Nanobody variants against a Mycobacteriaceae nitroreductase

The nanobody covered a surface of a Mycobacteriaceae nitroreductase formed by the end of a helix, neighbouring strands and their loops. All structures and binding outcomes described here were predicted, not measured.

Target sequence: MLTDTPLIRGVVRRFNKHALNPAMMHLAGRRHWYAAVMRHTGRRSGRHYATPVVADRVANGFIVPLPYGTDVDWLRNVQASGAAAVSVGGHTYDVVEPEIIDAATAGPQLSPRRRRVFQAFGIKRFVKLKMDRS

Starting nanobody sequence: EVQLVESGGGVVQPGGSLRLSCAASGFTNDNSIMYWYRQAAGIERELIARIMSINNLYYVDSVKGRFTISRDNSENTMYLQMNSLRAEDTGLYYCAKKTSSVKTFLSGIWGQGTLVTVSS

A model of the two together, with the target as the first chain:
């Protein structure tokens, strides 16, 4: 009767959701996950670059998940210059003051649905960017 | 119109110190992001330090612990204190100021540069 117990059935469903949900992974990782563009300046050249990202609008800026950690070139550029732009929904927003935050800090600022999605993918680090008011 | 003028460059022995200044005129914005770049001969310029506020600074790894960026808003002047200078610090040092347009980061406001030579 192992498959009939609620605990075992719950564990199996959770495991299948995280490990065996290819449609969710495709949507989150490829086509729909990257609905925004981070525009940033190269720290060694000053050239402008554009990188697809996930960006969630929050009260005073954006929260961007870091599924590949903090050692990525676009984030290094944004941290160095202290500035970037986020293009999403046909609008471009000037942002400043990148701050690396953990999931416990990011979660309360996100919608409940978005928080659950990022938790399901095991996203542990985020960058928060403030709107530039200048 | 906004202008940036660097000064303080010169010839110094290894281990020596220099203080660079970047005087801003024409526009005062106490919270503007300002930058120091350097360019050695034959290579593209490199961002070495950036200041947004006294508590929000950036340094490239090669200068951490040796260089200190600061700003005096009453004088509209940014500084770069350079200590323990090395031969590889030789180059033309530029200050720059963030524009309000993302498309024009490269076409922002730049000074003409001040030369630093570290040589025995």
């Amino acid at each position: 009767m192992l498959t009939d117990t609620p605990l075992i059935r719950g564990v199996v469903r959770r495991f299948n959701k995280h490990a065996l949900n290819p449609a969710m992974m495709h949507l989150a990782g490829r086509r729909h996950w990257y609905a925004a563009v981070m525009r940033h300046t190269g720290r060694r050249s000053g050239r402008h670059y554009a990188t697809p990202v996930v960006a969630d609008r929050v009260a005073n800026g954006f929260i961007v998940p870091l599924p590949y950690g903090t050692d990525v070139d676009w984030l290094r550029n944004v941290q160095a210059s202290g500035a970037a732009a986020v293009s999403v929904g046909g609008h471009t927003y000037d942002v400043v003051e990148p701050e690396i935050i953990d999931a416990a800090t990011a979660g309360p600022q996100l919608s409940p649905r978005r928080r659950r999605v990022f938790q399901a993918f095991g996203i542990k680090r985020f960058v928060k960017l403030k709107m530039d008011r200048s | 119109e906004v202008q940036l003028v660097e000064s303080g460059g010169g010839v110094v022995q290894p281990g020596g110190s220099l203080r660079l200044s970047c005087a801003a005129s024409g526009f005062t914005n106490d919270n503007s992001i300002m930058y120091w770049y350097r360019q050695a001969a034959g290579i593209e310029r490199e961002l070495i330090a950036r200041i947004m506020s006294i508590n929000n600074l950036y340094y490239v790894d090669s200068v951490k612990g040796r260089f200190t960026i600061s700003r005096d808003n009453s004088e509209n002047t940014m500084y770069l204190q350079m200590n323990s200078l090395r031969a590889e610090d030789t180059g033309l040092y530029y200050c720059a100021k963030k524009t309000s347009s993302v498309k024009t980061f490269l076409s922002g406001i730049w000074g003409q540069g001040t030369l630093v030579t570290v040589s025995s």

Numbering ran sequentially along each chain rather than by an antibody scheme. At the start, binder Y35 in CDR1 and R50 in CDR2 hydrogen-bonded to the helix backbone, the former at target S81 and the latter at target Q79 and A80. Binder Y58 rested against target A80, and binder M52 against target G82 and E97. In CDR3, K98 formed salt bridges with target D94 and D132. Each variant mutated the binder, starting from the best design so far, and was kept only if predicted to improve on it.

The predicted effect of S100R and S107A, both in CDR3, was better target engagement than in the starting design. Binder S100 had only grazed target D94, whereas the longer arginine reached target S134, packing against it and hydrogen-bonding to its backbone. Binder position 107 made no lasting contact either way. The added reach may have helped, although neither mutation was tested alone. Both were carried forward.

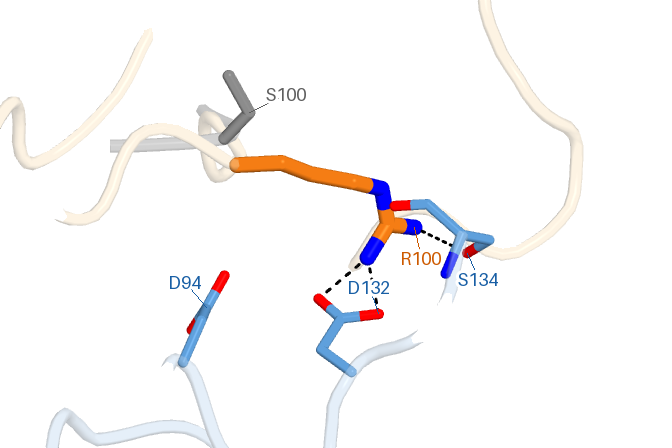
S100R near target D94, D132 and S134, with the old side chain in gray, the new one in orange and target residues in blue. Only one of the repeated predictions is pictured each time, with dashes for its possible hydrogen bonds; some don't hold up in repeat predictions, and the text doesn't count them.

Once R100N and T104D were introduced into CDR3, the nanobody was predicted to bind far more weakly and could not be placed reliably on the target. Asparagine was probably too short to keep the bond to target S134. Binder T104 had held no stable contact, but together the mutations made the loop more negative, perhaps a poor match for target D94 and D132.

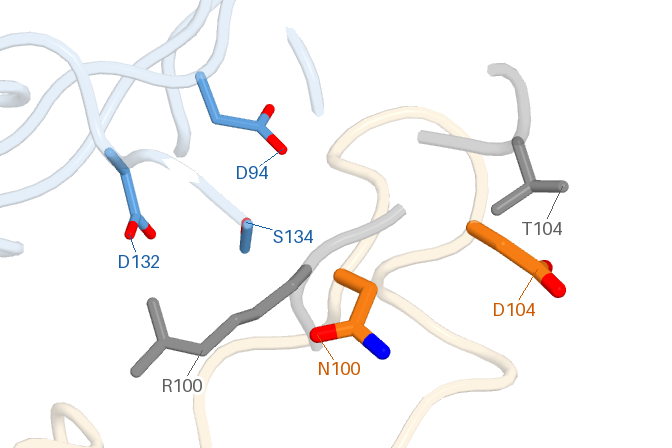
R100N and T104D, shown with target D94, D132 and S134.

With Y35L, M52T and T99K in the sequence, one in each CDR, predicted affinity was far lower, and no dependable complex emerged. Leucine lacked the hydroxyl with which binder Y35 had bonded to target S81, and threonine lacked methionine's reach toward target G82 and E97. Binder T99 had merely brushed target D94. The individual effects could not be separated.

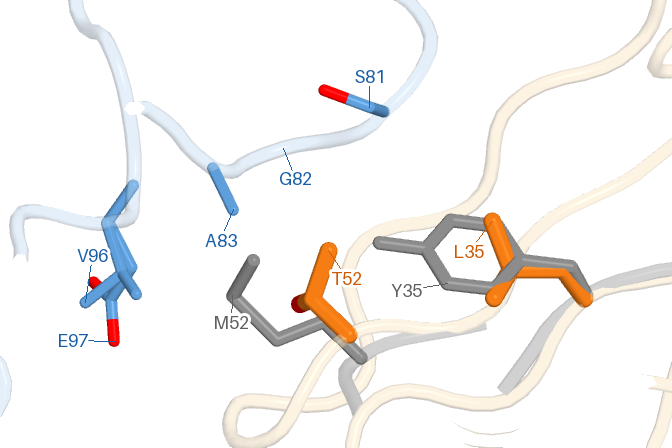
M52T and Y35L overlaid on the earlier design's pose, near target S81, G82 and E97.

Computed against the best design so far, the CDR2 pair R50S and M52N was strongly negative for binding and left the pose uncertain. Serine was unlikely to span the distance to the backbone of target Q79 and A80, where arginine could donate hydrogen bonds to carbonyls. Asparagine replaced the flexible, nonpolar side chain that had lain against target G82 and E97.

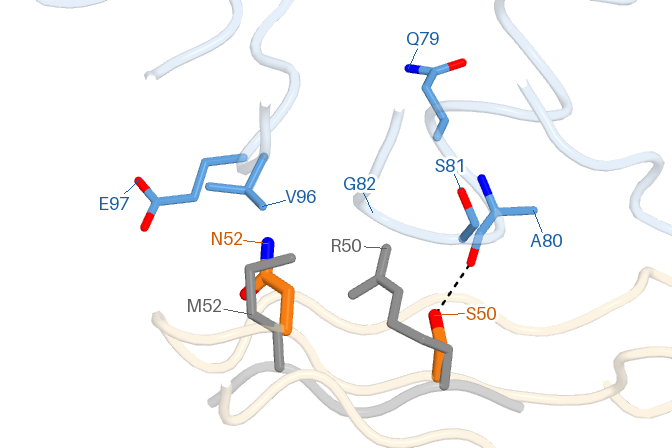
R50S and M52N, shown with target Q79, A80, G82 and E97.

The modelled effect of I33T in CDR1 and R100N in CDR3 was sharply reduced engagement, with no reliable placement. Binder I33 had lightly touched target S81, G82, A83 and V96, while binder R100 had bonded to target S134. Shortening both side chains may have loosened separate parts of the interface at once.

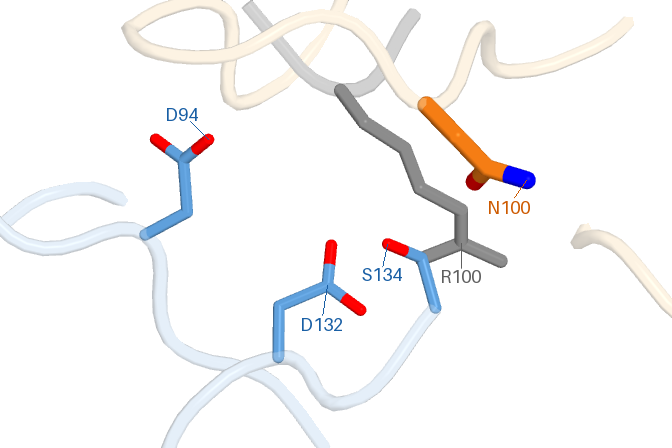
R100N, shown with target D94, D132 and S134.

Introducing Y58R, R100K and A107V made the nanobody a much weaker predicted binder. In CDR2, R58 exchanged tyrosine's packing on target A80 for packing and a hydrogen bond at target Q79. In CDR3, V107 reached target T41, but K100 lacked the hydrogen bond to target S134, and binder K98 lost its salt bridge to target D94. The new contacts apparently did not repay the losses.

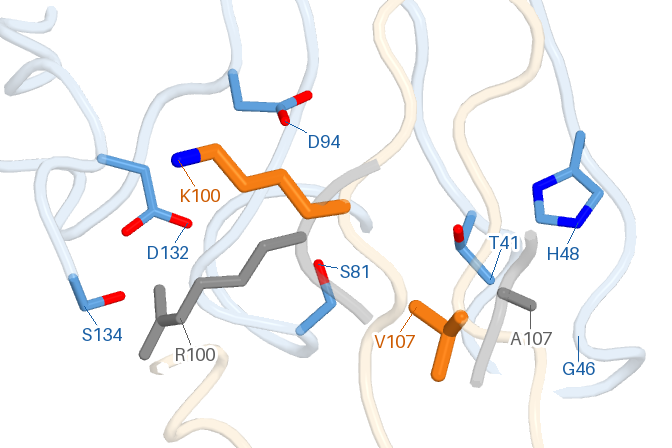
R100K and A107V, shown with target T41, D94, D132 and S134.

With R100N, F105Y and G108Y in CDR3, predicted affinity was higher. Binder G108 had made no persistent contact, whereas tyrosine supplied packing and a hydrogen bond at target T41. Binder residue 105 moved from target R39 and H48 to target A85 and T92, and binder L106 settled against target R39 and A84. This broader coverage of the strands plausibly outweighed the lost bond between binder residue 100 and target S134. All three mutations were kept.

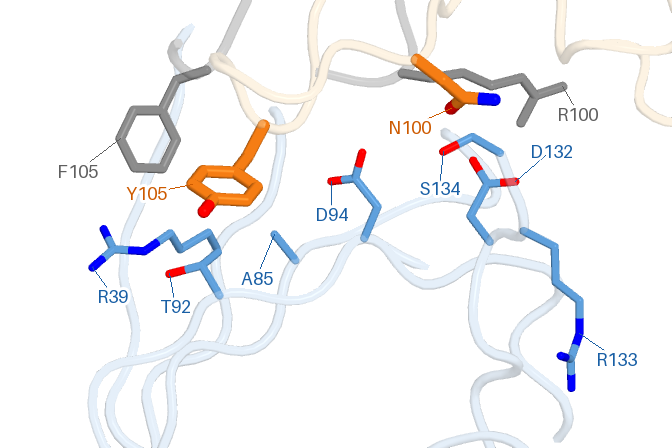
F105Y and R100N, shown with target R39, A85, T92 and S134.

Compared with the best design so far, I33T with K103R was computed to be negative for binding. The smaller, more polar binder T33 still grazed target S81 but no longer reached target G82, A83 or V96. In CDR3, position 103 had no consistent contact before or after. The lost nonpolar contact may have mattered, even though binder Y37 gained packing on target G46.

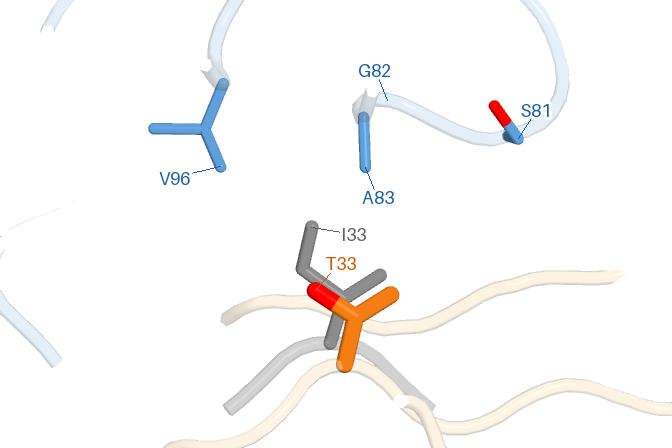
I33T, shown with target S81, G82, A83 and V96.

The predicted effect of Y35I, Y105R and Y108T was greatly reduced engagement. Binder I35 and T108 lost the packing and hydrogen bonds at target S81 and T41, respectively. Binder R105 left target A85 and T92 and only skimmed target D94. A framework backbone bond to target S45 also disappeared, suggesting that removing these tyrosines disturbed the wider fit.

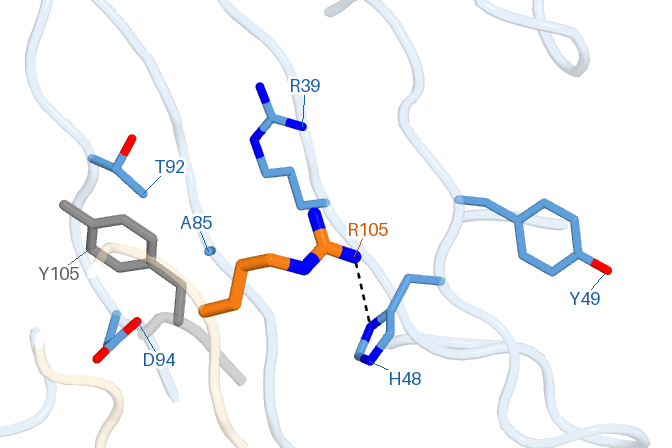
Y105R, shown with target R39, A85, T92 and D94.

Once I33T, M52Y and Y108R were introduced, the nanobody was expected to bind far less tightly. The bulkier binder Y52 retained target E97 but not G82, binder T33 made only faint contact, and binder R108 bonded to target S81 instead of T41. Binder K98 also lost its salt bridge to target D94. The substitute hydrogen bond seemed insufficient to offset these changes.

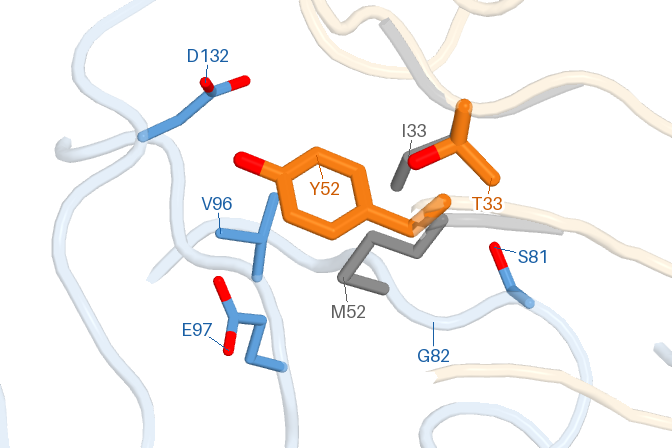
M52Y and I33T near target G82, V96 and E97, with the old binder overlaid on the new pose.

With N56S and L57T in CDR2, modelled affinity was much lower. Binder N56 had scarcely touched target E97, and neither binder L57 nor the replacements made steady contact, so local contacts did not explain the size of the drop. Framework contacts with target R43 and S45 were lost, possibly through a shift in how the nanobody sat.

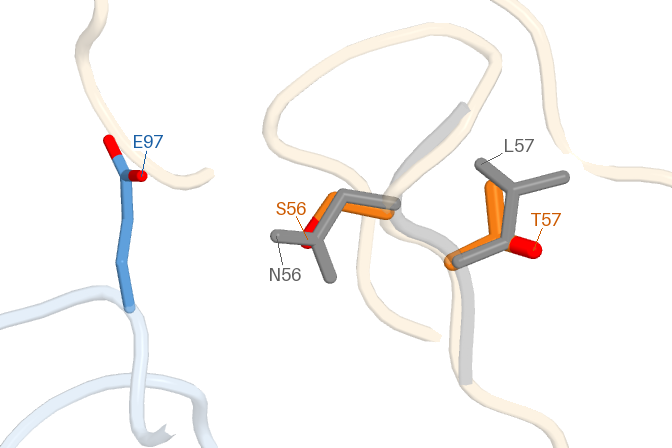
N56S and L57T, shown with target E97.

Computed against the best design so far, Y58F with Y105F was unfavorable for binding. Each mutation removed only a hydroxyl. Binder F58 still lay against target A80, while binder F105 kept target A85 and T92 and added target D94. The contacts offered no clear explanation, although tyrosine may have better suited these partly polar surroundings.

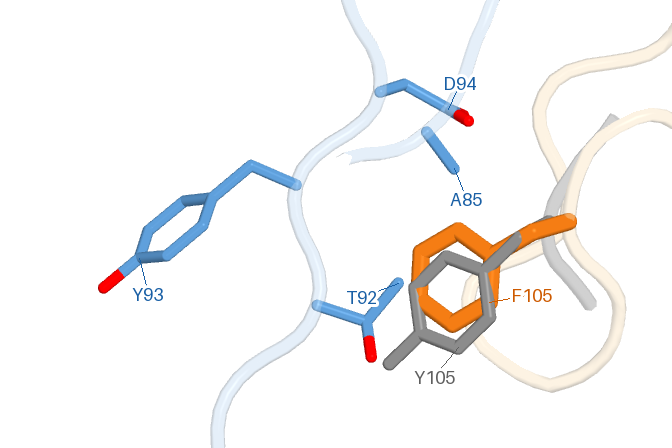
Y105F, shown with target A85, T92, Y93 and D94.

The effect of I33T, L57T and Y108R was a steep fall in predicted engagement, without a trustworthy pose. The variant removed the tyrosine that had engaged target T41 and trimmed the isoleucine near target V96, either of which could have contributed. Binder L57 had no stable target contact to lose.

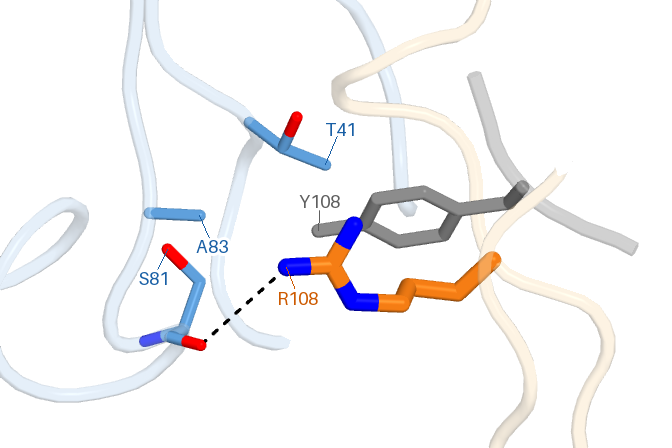
Y108R, shown with target T41, S81 and A83.

After R50K, Y105M and Y108F were introduced, predicted binding became far weaker and the complex could not be modelled with confidence. Lysine kept the charge but not the branched hydrogen-bonding group that had engaged target Q79 and A80. Methionine removed the ring beside target A85 and T92, and phenylalanine had no hydroxyl for target T41. Preserving charge and hydrophobic character was apparently not enough.

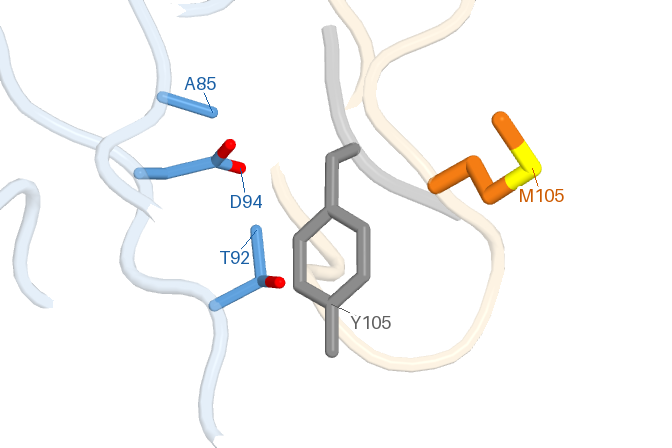
Y105M overlaid on the earlier design's pose, near target A85, T92 and D94.

With R50E and Y58F in CDR2, expected affinity was far lower, and no convincing pose was found. Glutamate could not donate arginine's hydrogen bonds to target Q79 and A80, and its charge would probably be unwelcome near their carbonyls. Losing the hydroxyl of binder Y58, which had packed on target A80, may have added to the cost.

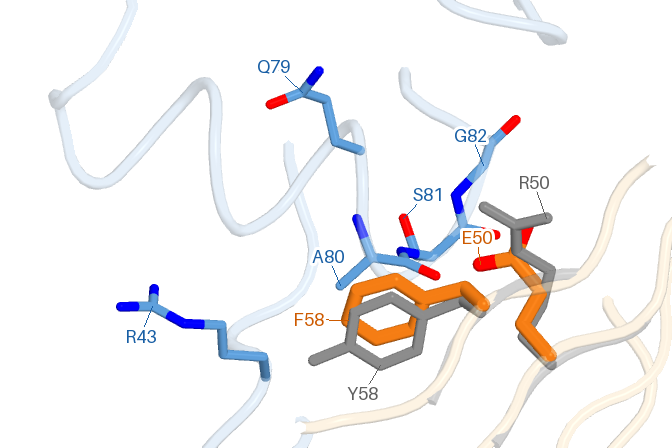
R50E and Y58F overlaid on the earlier design's pose, near target Q79, A80 and S81.

Relative to the best design so far, N100R with A107S in CDR3 was computed to be positive for binding. Binder R100 only brushed target D94 and S134, without regaining its earlier hydrogen bond, and binder position 107 still had no lasting contact. Nearby, binder S101 gained hydrogen bonds to target D94 and binder T104 packed against target R39. Binder K98 lost target A83 and D132, and binder Y105 lost target T92. The benefit may therefore have come from resettling the loop. Both mutations were kept.

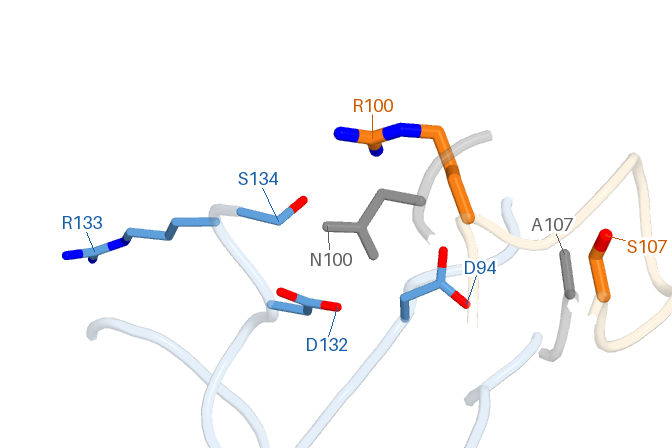
N100R and A107S, shown with target D94, D132, R133 and S134.

That variant was the best overall, with a confidently modelled interface and far better predicted binding than the start. Its net mutations were S100R, F105Y and G108Y.

Final nanobody sequence: EVQLVESGGGVVQPGGSLRLSCAASGFTNDNSIMYWYRQAAGIERELIARIMSINNLYYVDSVKGRFTISRDNSENTMYLQMNSLRAEDTGLYYCAKKTRSVKTYLSYIWGQGTLVTVSS

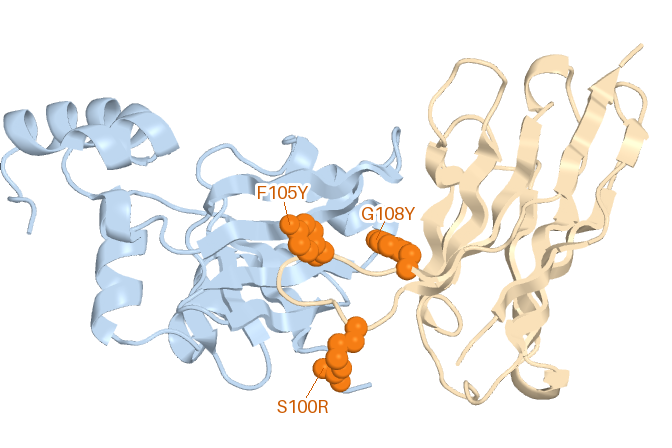
The whole final complex, with the target in pale blue, the binder in pale orange and side chains differing from the start as orange spheres.

Because mutations always came in groups, the preferences at single positions remained inferences. Around the target helix end, the predictions favored the long hydrogen-bond donors Y35 and R50 on the binder, surrounded by nonpolar I33 and M52 and aromatic Y58. Along the strands, they favored binder Y108 at target T41, tyrosine at binder position 105, and hydrophobic binder L106 against target R39, H40, H48, A84 and A85. Acidic target D94 was matched by positive K98 and polar S101 on the binder, with R100 nearby. The framework contributed backbone bonds from binder R45 and L47 to target S45 and R43, and a salt bridge from binder E44 to target R47. The predictions disfavored combinations that replaced binder I33, R50 or M52, removed the interface tyrosines, made CDR3 more negative, or altered binder N56 and L57 despite their sparse contacts.